# Nanobody variants against a clostridial poly(A) polymerase

Target, poly(A) polymerase from Clostridia (possibly a single domain): MKLKKDANLPDFLRTVAQCKDDVYFKTTQGDVLNLKSELSKYIFLAAAASPMDSFLPLGYIECTGKEDEELLNEYICQM

Starting nanobody, numbered sequentially along the chain: QVQLVESGGGLVQAGGSLRLSCAASGSISNIIFMGWYRQAPGKERELVAAIISTGYIHYADSVKGRFTISRDNAKNTVYLQMNSLKPEDTAVYYCNFVTFRRRSGRFTFDYYWGKGTPVTVSS

Predicted structure:
């Protein structure tokens, strides 16, 4: 699931905190951040704000639960 | 070779104050996160306070209004001012820095931890 380029990231992470299962931000290069972890969510926010403006486009959101996917749907790019 | 060195821990009576410092002993760049964790015997390590590169600050509910995190970016140093200390603040305090950089089209996070500084608050 691709995060929208203009997603409100603090709001997204607040919604992730309401998910039942873990929610990951992953890159095709093997990076993994569990966005339910306090450390990882702050790292995610800081990396997304970095002058290296390509962090978010190189990754994707991975959910394990269908209910969680529906909860996050407003932040995800649709077909 | 980068090492984080904590200082300022020790024994203090309840109601007292301590100021923790954590500095890198080598060259470090691209720090996006500076944080303080603590771990009491038999308990899980918990995030106490953090400051990120955007200036956002987080405190654990148990320390809000008593603890203040600050940083000196020129010295790559983070501080934790601990006021109105309670016996339940007794723990080993660890600092953590995270760096973020892009190399050869890949993102790299490096995690640095201090060895910890013990804090004991007696009643």
């Amino acid at each position: 699931m691709k995060l929208k380029k203009d997603a409100n990231l603090p709001d997204f992470l607040r919604t992730v905190a309401q998910c039942k299962d873990d929610v990951y931000f992953k890159t095709t290069q093997g990076d993994v951040l569990n966005l339910k972890s306090e450390l990882s969510k702050y790292i995610f926010l800081a990396a997304a704000a970095s002058p290296m403006d390509s962090f978010l486009p190189l990754g994707y959101i991975e959910c394990t639960g269908k209910e969680d996917e529906e909860l996050l749907n407003e932040y995800i790019c649709q077909m | 070779q980068v090492q984080l060195v904590e200082s300022g821990g020790g024994l203090v009576q309840a109601g007292g104050s301590l100021r923790l410092s954590c500095a890198a002993s080598g060259s470090i760049s691209n720090i996006i996160f500076m944080g303080w964790y603590r771990q009491a015997p038999g308990k899980e390590r918990e995030l106490v306070a953090a400051i990120i590169s955007t200036g956002y600050i987080h405190y654990a509910d148990s320390v809000k209004g008593r603890f203040t995190i600050s940083r000196d970016n020129a010295k790559n140093t983070v501080y934790l001012q601990m006021n109105s200390l309670k016996p339940e603040d007794t723990a080993v305090y660890y600092c953590n820095f995270v760096t973020f950089r892009r190399r050869s089209g890949r993102f790299t996070f490096d995690y640095y931890w201090g060895k910890g500084t013990p804090v004991t608050v007696s009643s």

All structures and binding effects described here, however plausible, were computed rather than measured.

## Trial 1: R101K + R102A

In the binder's CDR3, R101 grazed target M52 and R102 hydrogen-bonded to target S54. Predicted affinity rose relative to the starting design, and the variant became the running best. K101 made no lasting contact and A102 only brushed target L58, but binder R106 gained a salt bridge to target D31, and binder F107 reached target F25 and D31. The benefit may have come from the loop resettling.

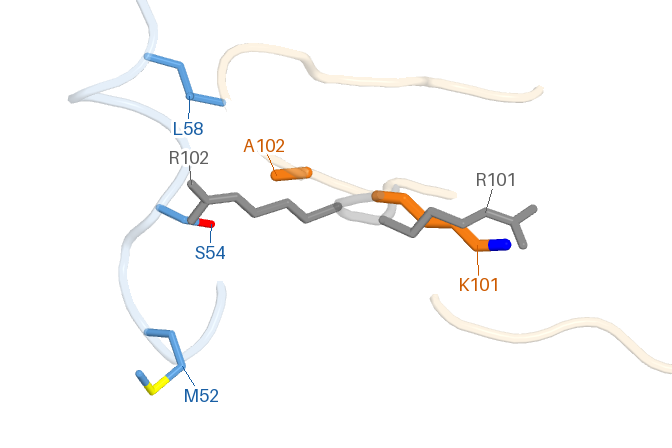
R102A and R101K near target M52, S54 and L58, with old side chains in gray, new ones in orange and target residues in blue. Dashes in these pictures mark polar contacts in a single prediction; only those that persist from model to model count as bonds in the text.

## Trial 2: I32M + F33V

In CDR1, I32 lay against target I43 and A46, and F33 against target L39 and Y42, all helical residues. Our model suggested that these swaps strongly hindered recognition of the target. No reliable binding pose emerged. Valine may have been too small to replace the ring, or methionine too flexible to pack like isoleucine.

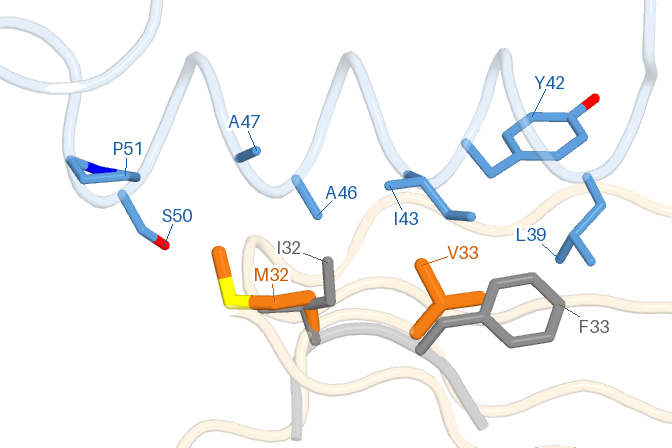
I32M and F33V beside target L39, Y42, I43 and A46.

## Trial 3: F33M + I52K + Y111K

Binder F33 contacted target L39 and Y42, I52 in CDR2 contacted target Y42 and A46, and Y111 in CDR3 contacted target L39 and I43. The combination was predicted to be highly detrimental. The variant could not be placed with confidence, plausibly because it lost aromatic packing and brought charged lysines to a largely nonpolar surface.

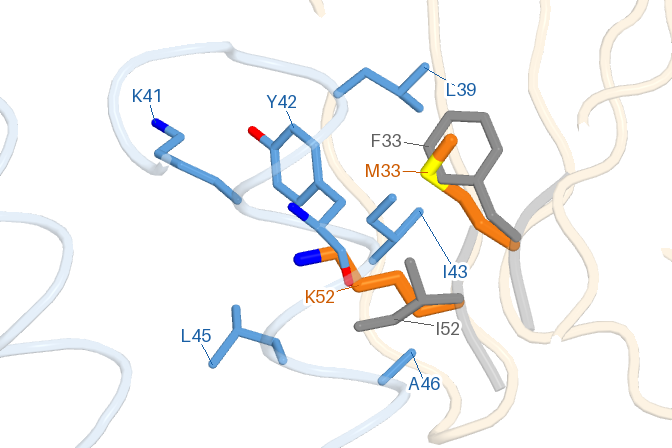
I52K and F33M, with the variant laid onto the earlier design's pose, near target L39, Y42 and A46.

## Trial 4: F107R

The ring of F107, in CDR3, rested on target F25, T27, D31 and F55. Against the running best, the F107R variant lost on predicted affinity. Its pose was uncertain, which suggested that, with the rest of the loop unchanged, arginine could not make up for the ring's packing.

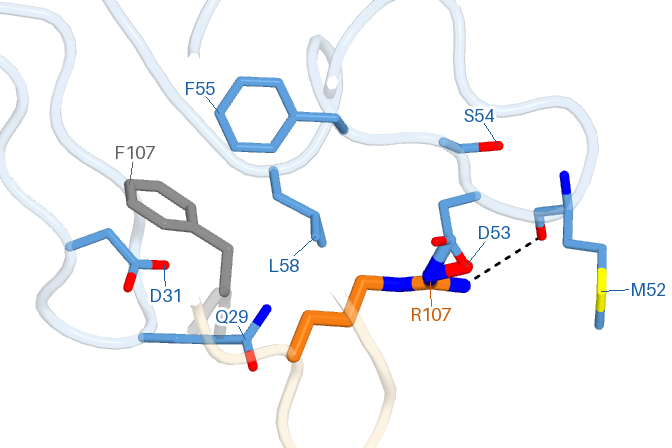
F107R near target D31, F55 and L58.

## Trial 5: G105V + F107R + T108V

In CDR3, G105 skimmed target T27, Q29, D31 and L58, F107 lay on target F25, T27, D31 and F55, and T108 had no stable contact. With these swaps, the binder was predicted to bind more tightly, and all were carried forward.

V105 made no lasting contact, R107 lay against target G30 and D31, and V108 packed against and formed a backbone hydrogen bond with target D31. Binder F100 gained target S50 and L58, while binder R106 lost its salt bridge. Since F107R alone had been unfavorable, the result apparently depended on one or both valines. Valine favors an extended backbone, which may have helped the loop align with the target strand carrying D31.

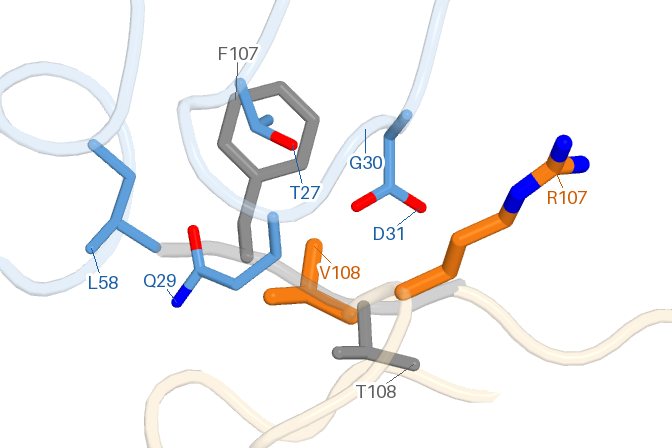
F107R and T108V, with the old binder laid onto the new pose, near target Q29, G30 and D31.

## Trial 6: Y56F + F100W + V108R

Y56, in CDR2, touched target Y42. In CDR3, F100 sat among target A47, S50, F55 and L58, and V108 engaged target D31. Predicted affinity fell sharply relative to the running best. F56 kept its contact and R108 kept the backbone bond, but W100 lost target S50, and binder R107 left target G30 and D31. The bulkier side chains may have displaced the loop.

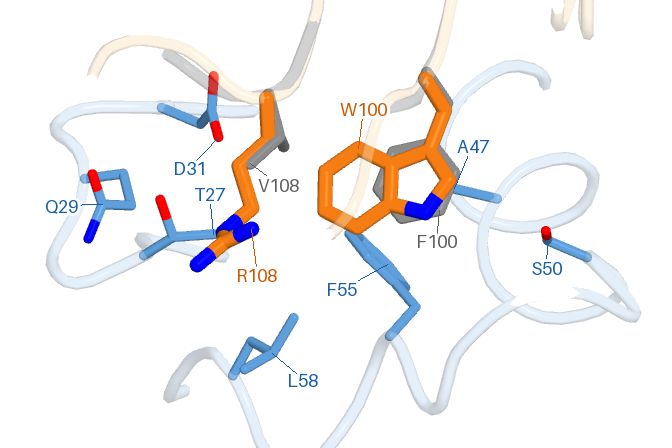
F100W and V108R among target D31, A47, F55 and L58.

## Trial 7: F100H + V108F + F109V

Binder F100 packed against target A47, S50, F55 and L58. Binder V108 and F109 both made backbone hydrogen bonds to target D31, and F109 also touched target L33, I43, A47 and F55. The model suggested that these swaps severely impaired recognition. No dependable pose was found. Polar histidine and small valine were probably poor substitutes for the rings covering this hydrophobic patch, although V108F may have contributed.

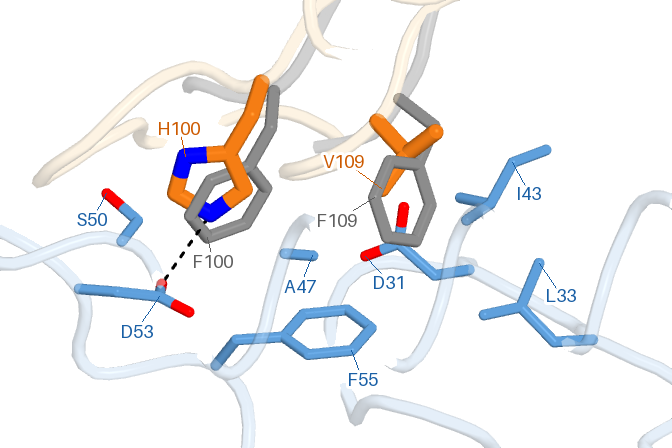
F109V and F100H near target L33, I43, A47 and F55.

## Trial 8: A102F + R107Y + V108I

In CDR3, A102 touched target S54, R107 touched target G30 and D31, and V108 was bonded to target D31. The computed effect was strongly detrimental. F102 met target M52, and Y107 engaged target Q29, F55 and L58. However, I108 lost steady contact, and neither it nor binder F109 retained a backbone bond to target D31. The new aromatic packing seemed to come at the expense of the strand alignment.

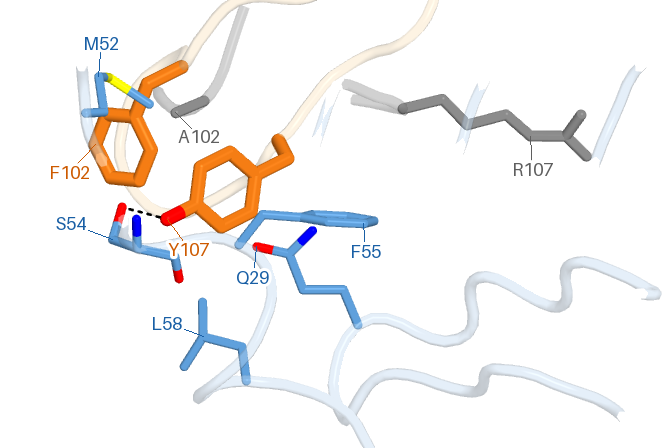
R107Y and A102F, with the old binder laid onto the new pose, near target Q29, M52, F55 and L58.

## Trial 9: F100N + V108D

Binder F100 covered target A47, S50, F55 and L58, while binder V108 lay against target D31. The variant lost heavily to the running best on predicted affinity, and its position on the target was unresolved. Asparagine offered little nonpolar surface, and the new aspartate may have been repelled by target D31.

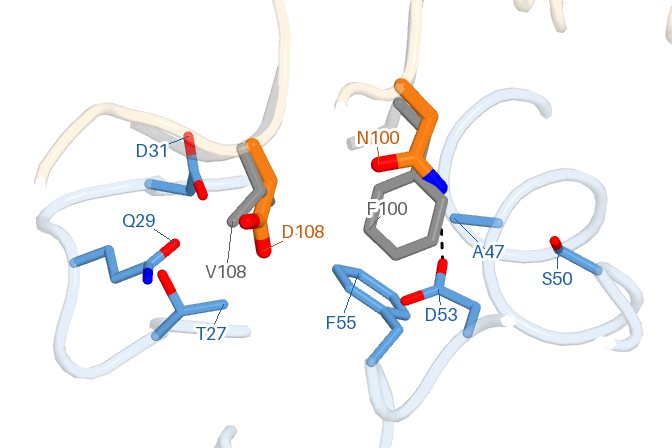
F100N and V108D near target D31, A47 and F55.

## Trial 10: Y56L

Y56, in CDR2, leaned on target Y42. With Y56L, the binder appeared in the model to bind more tightly, and this variant became the running best. L56 still packed against target Y42, so the contacts did not explain the gain. A smaller aliphatic side chain may simply have fitted better beside that ring.

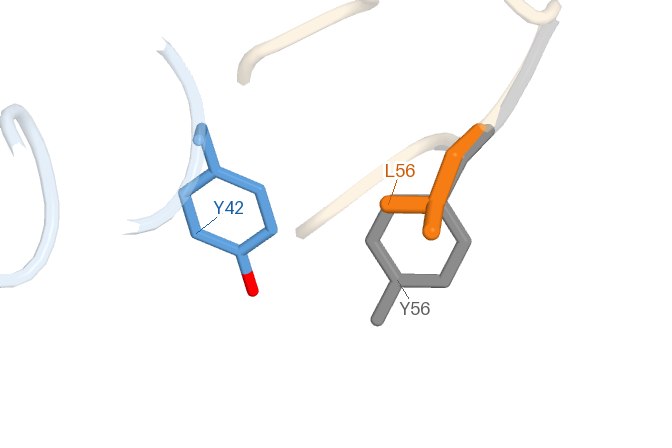
Y56L beside target Y42.

## Trial 11: F33I + V98A + Y111R

Binder F33 contacted target L39 and Y42, while V98 and Y111, in CDR3, both contacted target I43. Predicted affinity dropped far below that of the running best, with no trustworthy pose. Smaller side chains and an added charge probably left this hydrophobic helix face poorly covered.

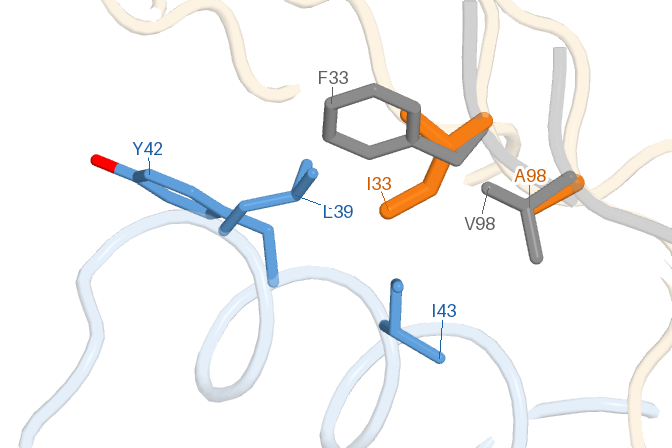
F33I and V98A near target L39, Y42 and I43.

## Trial 12: M34Q + I57R

Neither M34 in CDR1 nor I57 in CDR2 had a persistent contact with the target. Our model suggested that the swaps left recognition essentially unaffected, and they were not kept. Q34 and R57 also stayed clear of the target, which likely explained the tolerance for polar side chains.

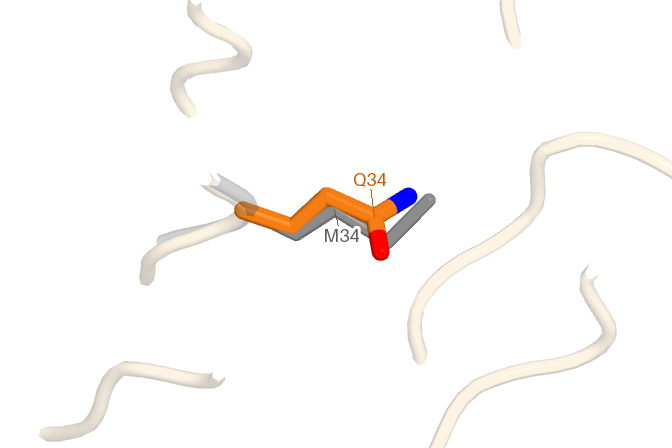
M34Q, with no target residue close enough to be drawn.

## Trial 13: F100L + S104Y

In CDR3, F100 touched target A47, S50, F55 and L58, and S104 made a backbone hydrogen bond to target Q29. The pair was predicted to be very detrimental. L100 reached only target A47 and M52, and Y104 lost the bond. Binder A102 and R107 also lost their contacts. Leucine may have lacked the ring's reach, or tyrosine may have distorted the loop.

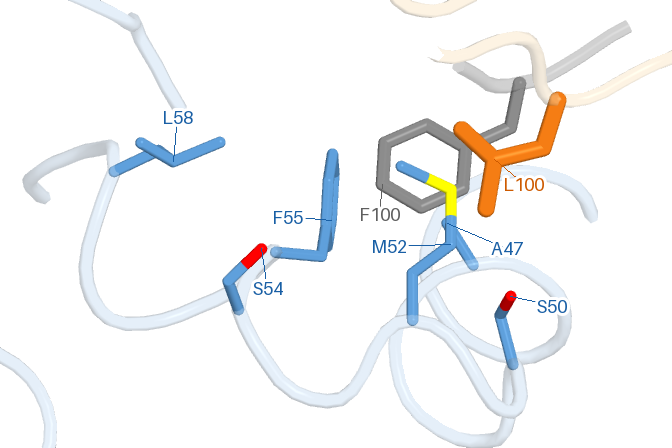
F100L among target A47, M52, F55 and L58.

## Trial 14: S104P + V108L

Binder S104 was bonded through the backbone to target Q29, while binder V108 touched that residue and bonded to target D31. Against the running best, the variant lost on predicted affinity by a wide margin. L108 kept its bond and reached target T27, F55 and L58, but P104 only grazed target Q29. Binder F100 lost target L58, and binder A102 lost target S54. Proline's rigidity may have reshaped the loop, or leucine may have crowded binder F100.

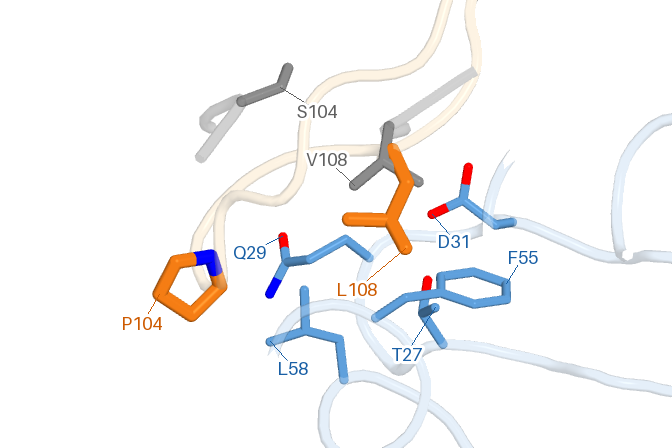
V108L and S104P near target Q29, D31, F55 and L58.

## Trial 15: S53G + T54V

At the edge of the interface, CDR2 residues S53 and T54 brushed target A46 and A49, respectively. With these swaps, the binder was expected to bind less tightly. G53 still grazed target A46, V54 had no steady contact, and binder L56 lost target Y42. The original residues may have helped hold CDR2 in shape.

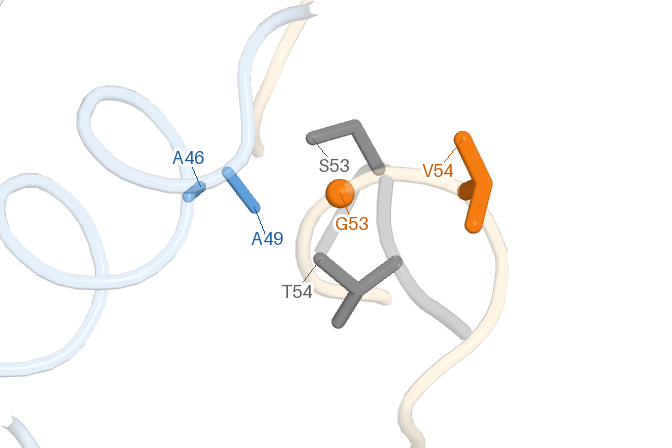
S53G and T54V near target A46 and A49.

## Trial 16: I52M + L56F + A102I

Binder I52 touched target Y42 and A46, binder L56 touched target Y42, and binder A102 touched target S54. Computed affinity fell relative to the running best. M52 and F56 of the binder kept target Y42, but the contact between position 52 and target A46 disappeared. I102 gained target L58, while binder F100 lost target S50 and L58, suggesting competition for the same space.

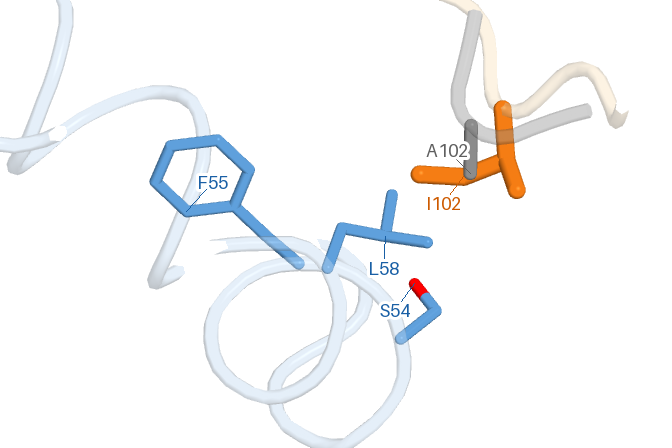
A102I near target S54, F55 and L58.

## Trial 17: S104G

S104, in CDR3, formed a backbone hydrogen bond with target Q29. The model suggested that S104G hindered recognition of the target. G104 preserved the bond, but binder A102 lost target S54, as it had in the tyrosine and proline variants. Serine may have supported a loop shape that flexible glycine held less well.

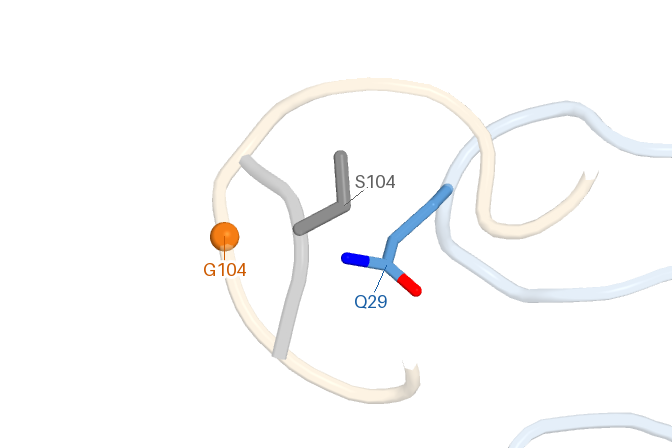
S104G beside target Q29.

## Final design

The best design overall came from trial 10 and carried Y56L + R101K + R102A + G105V + F107R + T108V. It was predicted to bind far better than the starting nanobody, with moderate confidence in the modelled interface.

Final sequence: QVQLVESGGGLVQAGGSLRLSCAASGSISNIIFMGWYRQAPGKERELVAAIISTGLIHYADSVKGRFTISRDNAKNTVYLQMNSLKPEDTAVYYCNFVTFKARSVRRVFDYYWGKGTPVTVSS

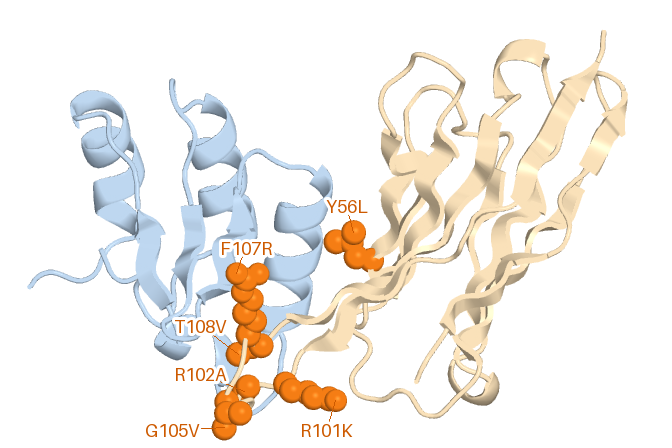
The whole final complex, with the target in pale blue, the binder in pale orange and side chains that differ from the start as orange spheres.

## What the predictions favor

The predictions favored nonpolar coverage of the target's helical face at L39, Y42, I43, A46 and A47. Binder I32, F33, I52, V98 and Y111 supplied much of it, aided by framework Y37 and L47. Binder H58 hydrogen-bonded to target Y42, and leucine was preferred to tyrosine at binder position 56.

Phenylalanines at binder positions 100 and 109 covered the patch around target A47 and F55. Alongside them, CDR3 made backbone hydrogen bonds from S104 to target Q29 and from V108 and F109 to target D31. Serine at 104, valine at 108 and a small residue at 102 appeared to suit this arrangement, whereas arginine at 107 was favorable only together with the swaps at 105 and 108.

The predictions argued against shrinking the aromatic anchors, placing charge on the hydrophobic face, adding bulk around binder F100, and putting glycine or proline at binder position 104. Most of these lessons came from combined swaps, so individual contributions remain uncertain.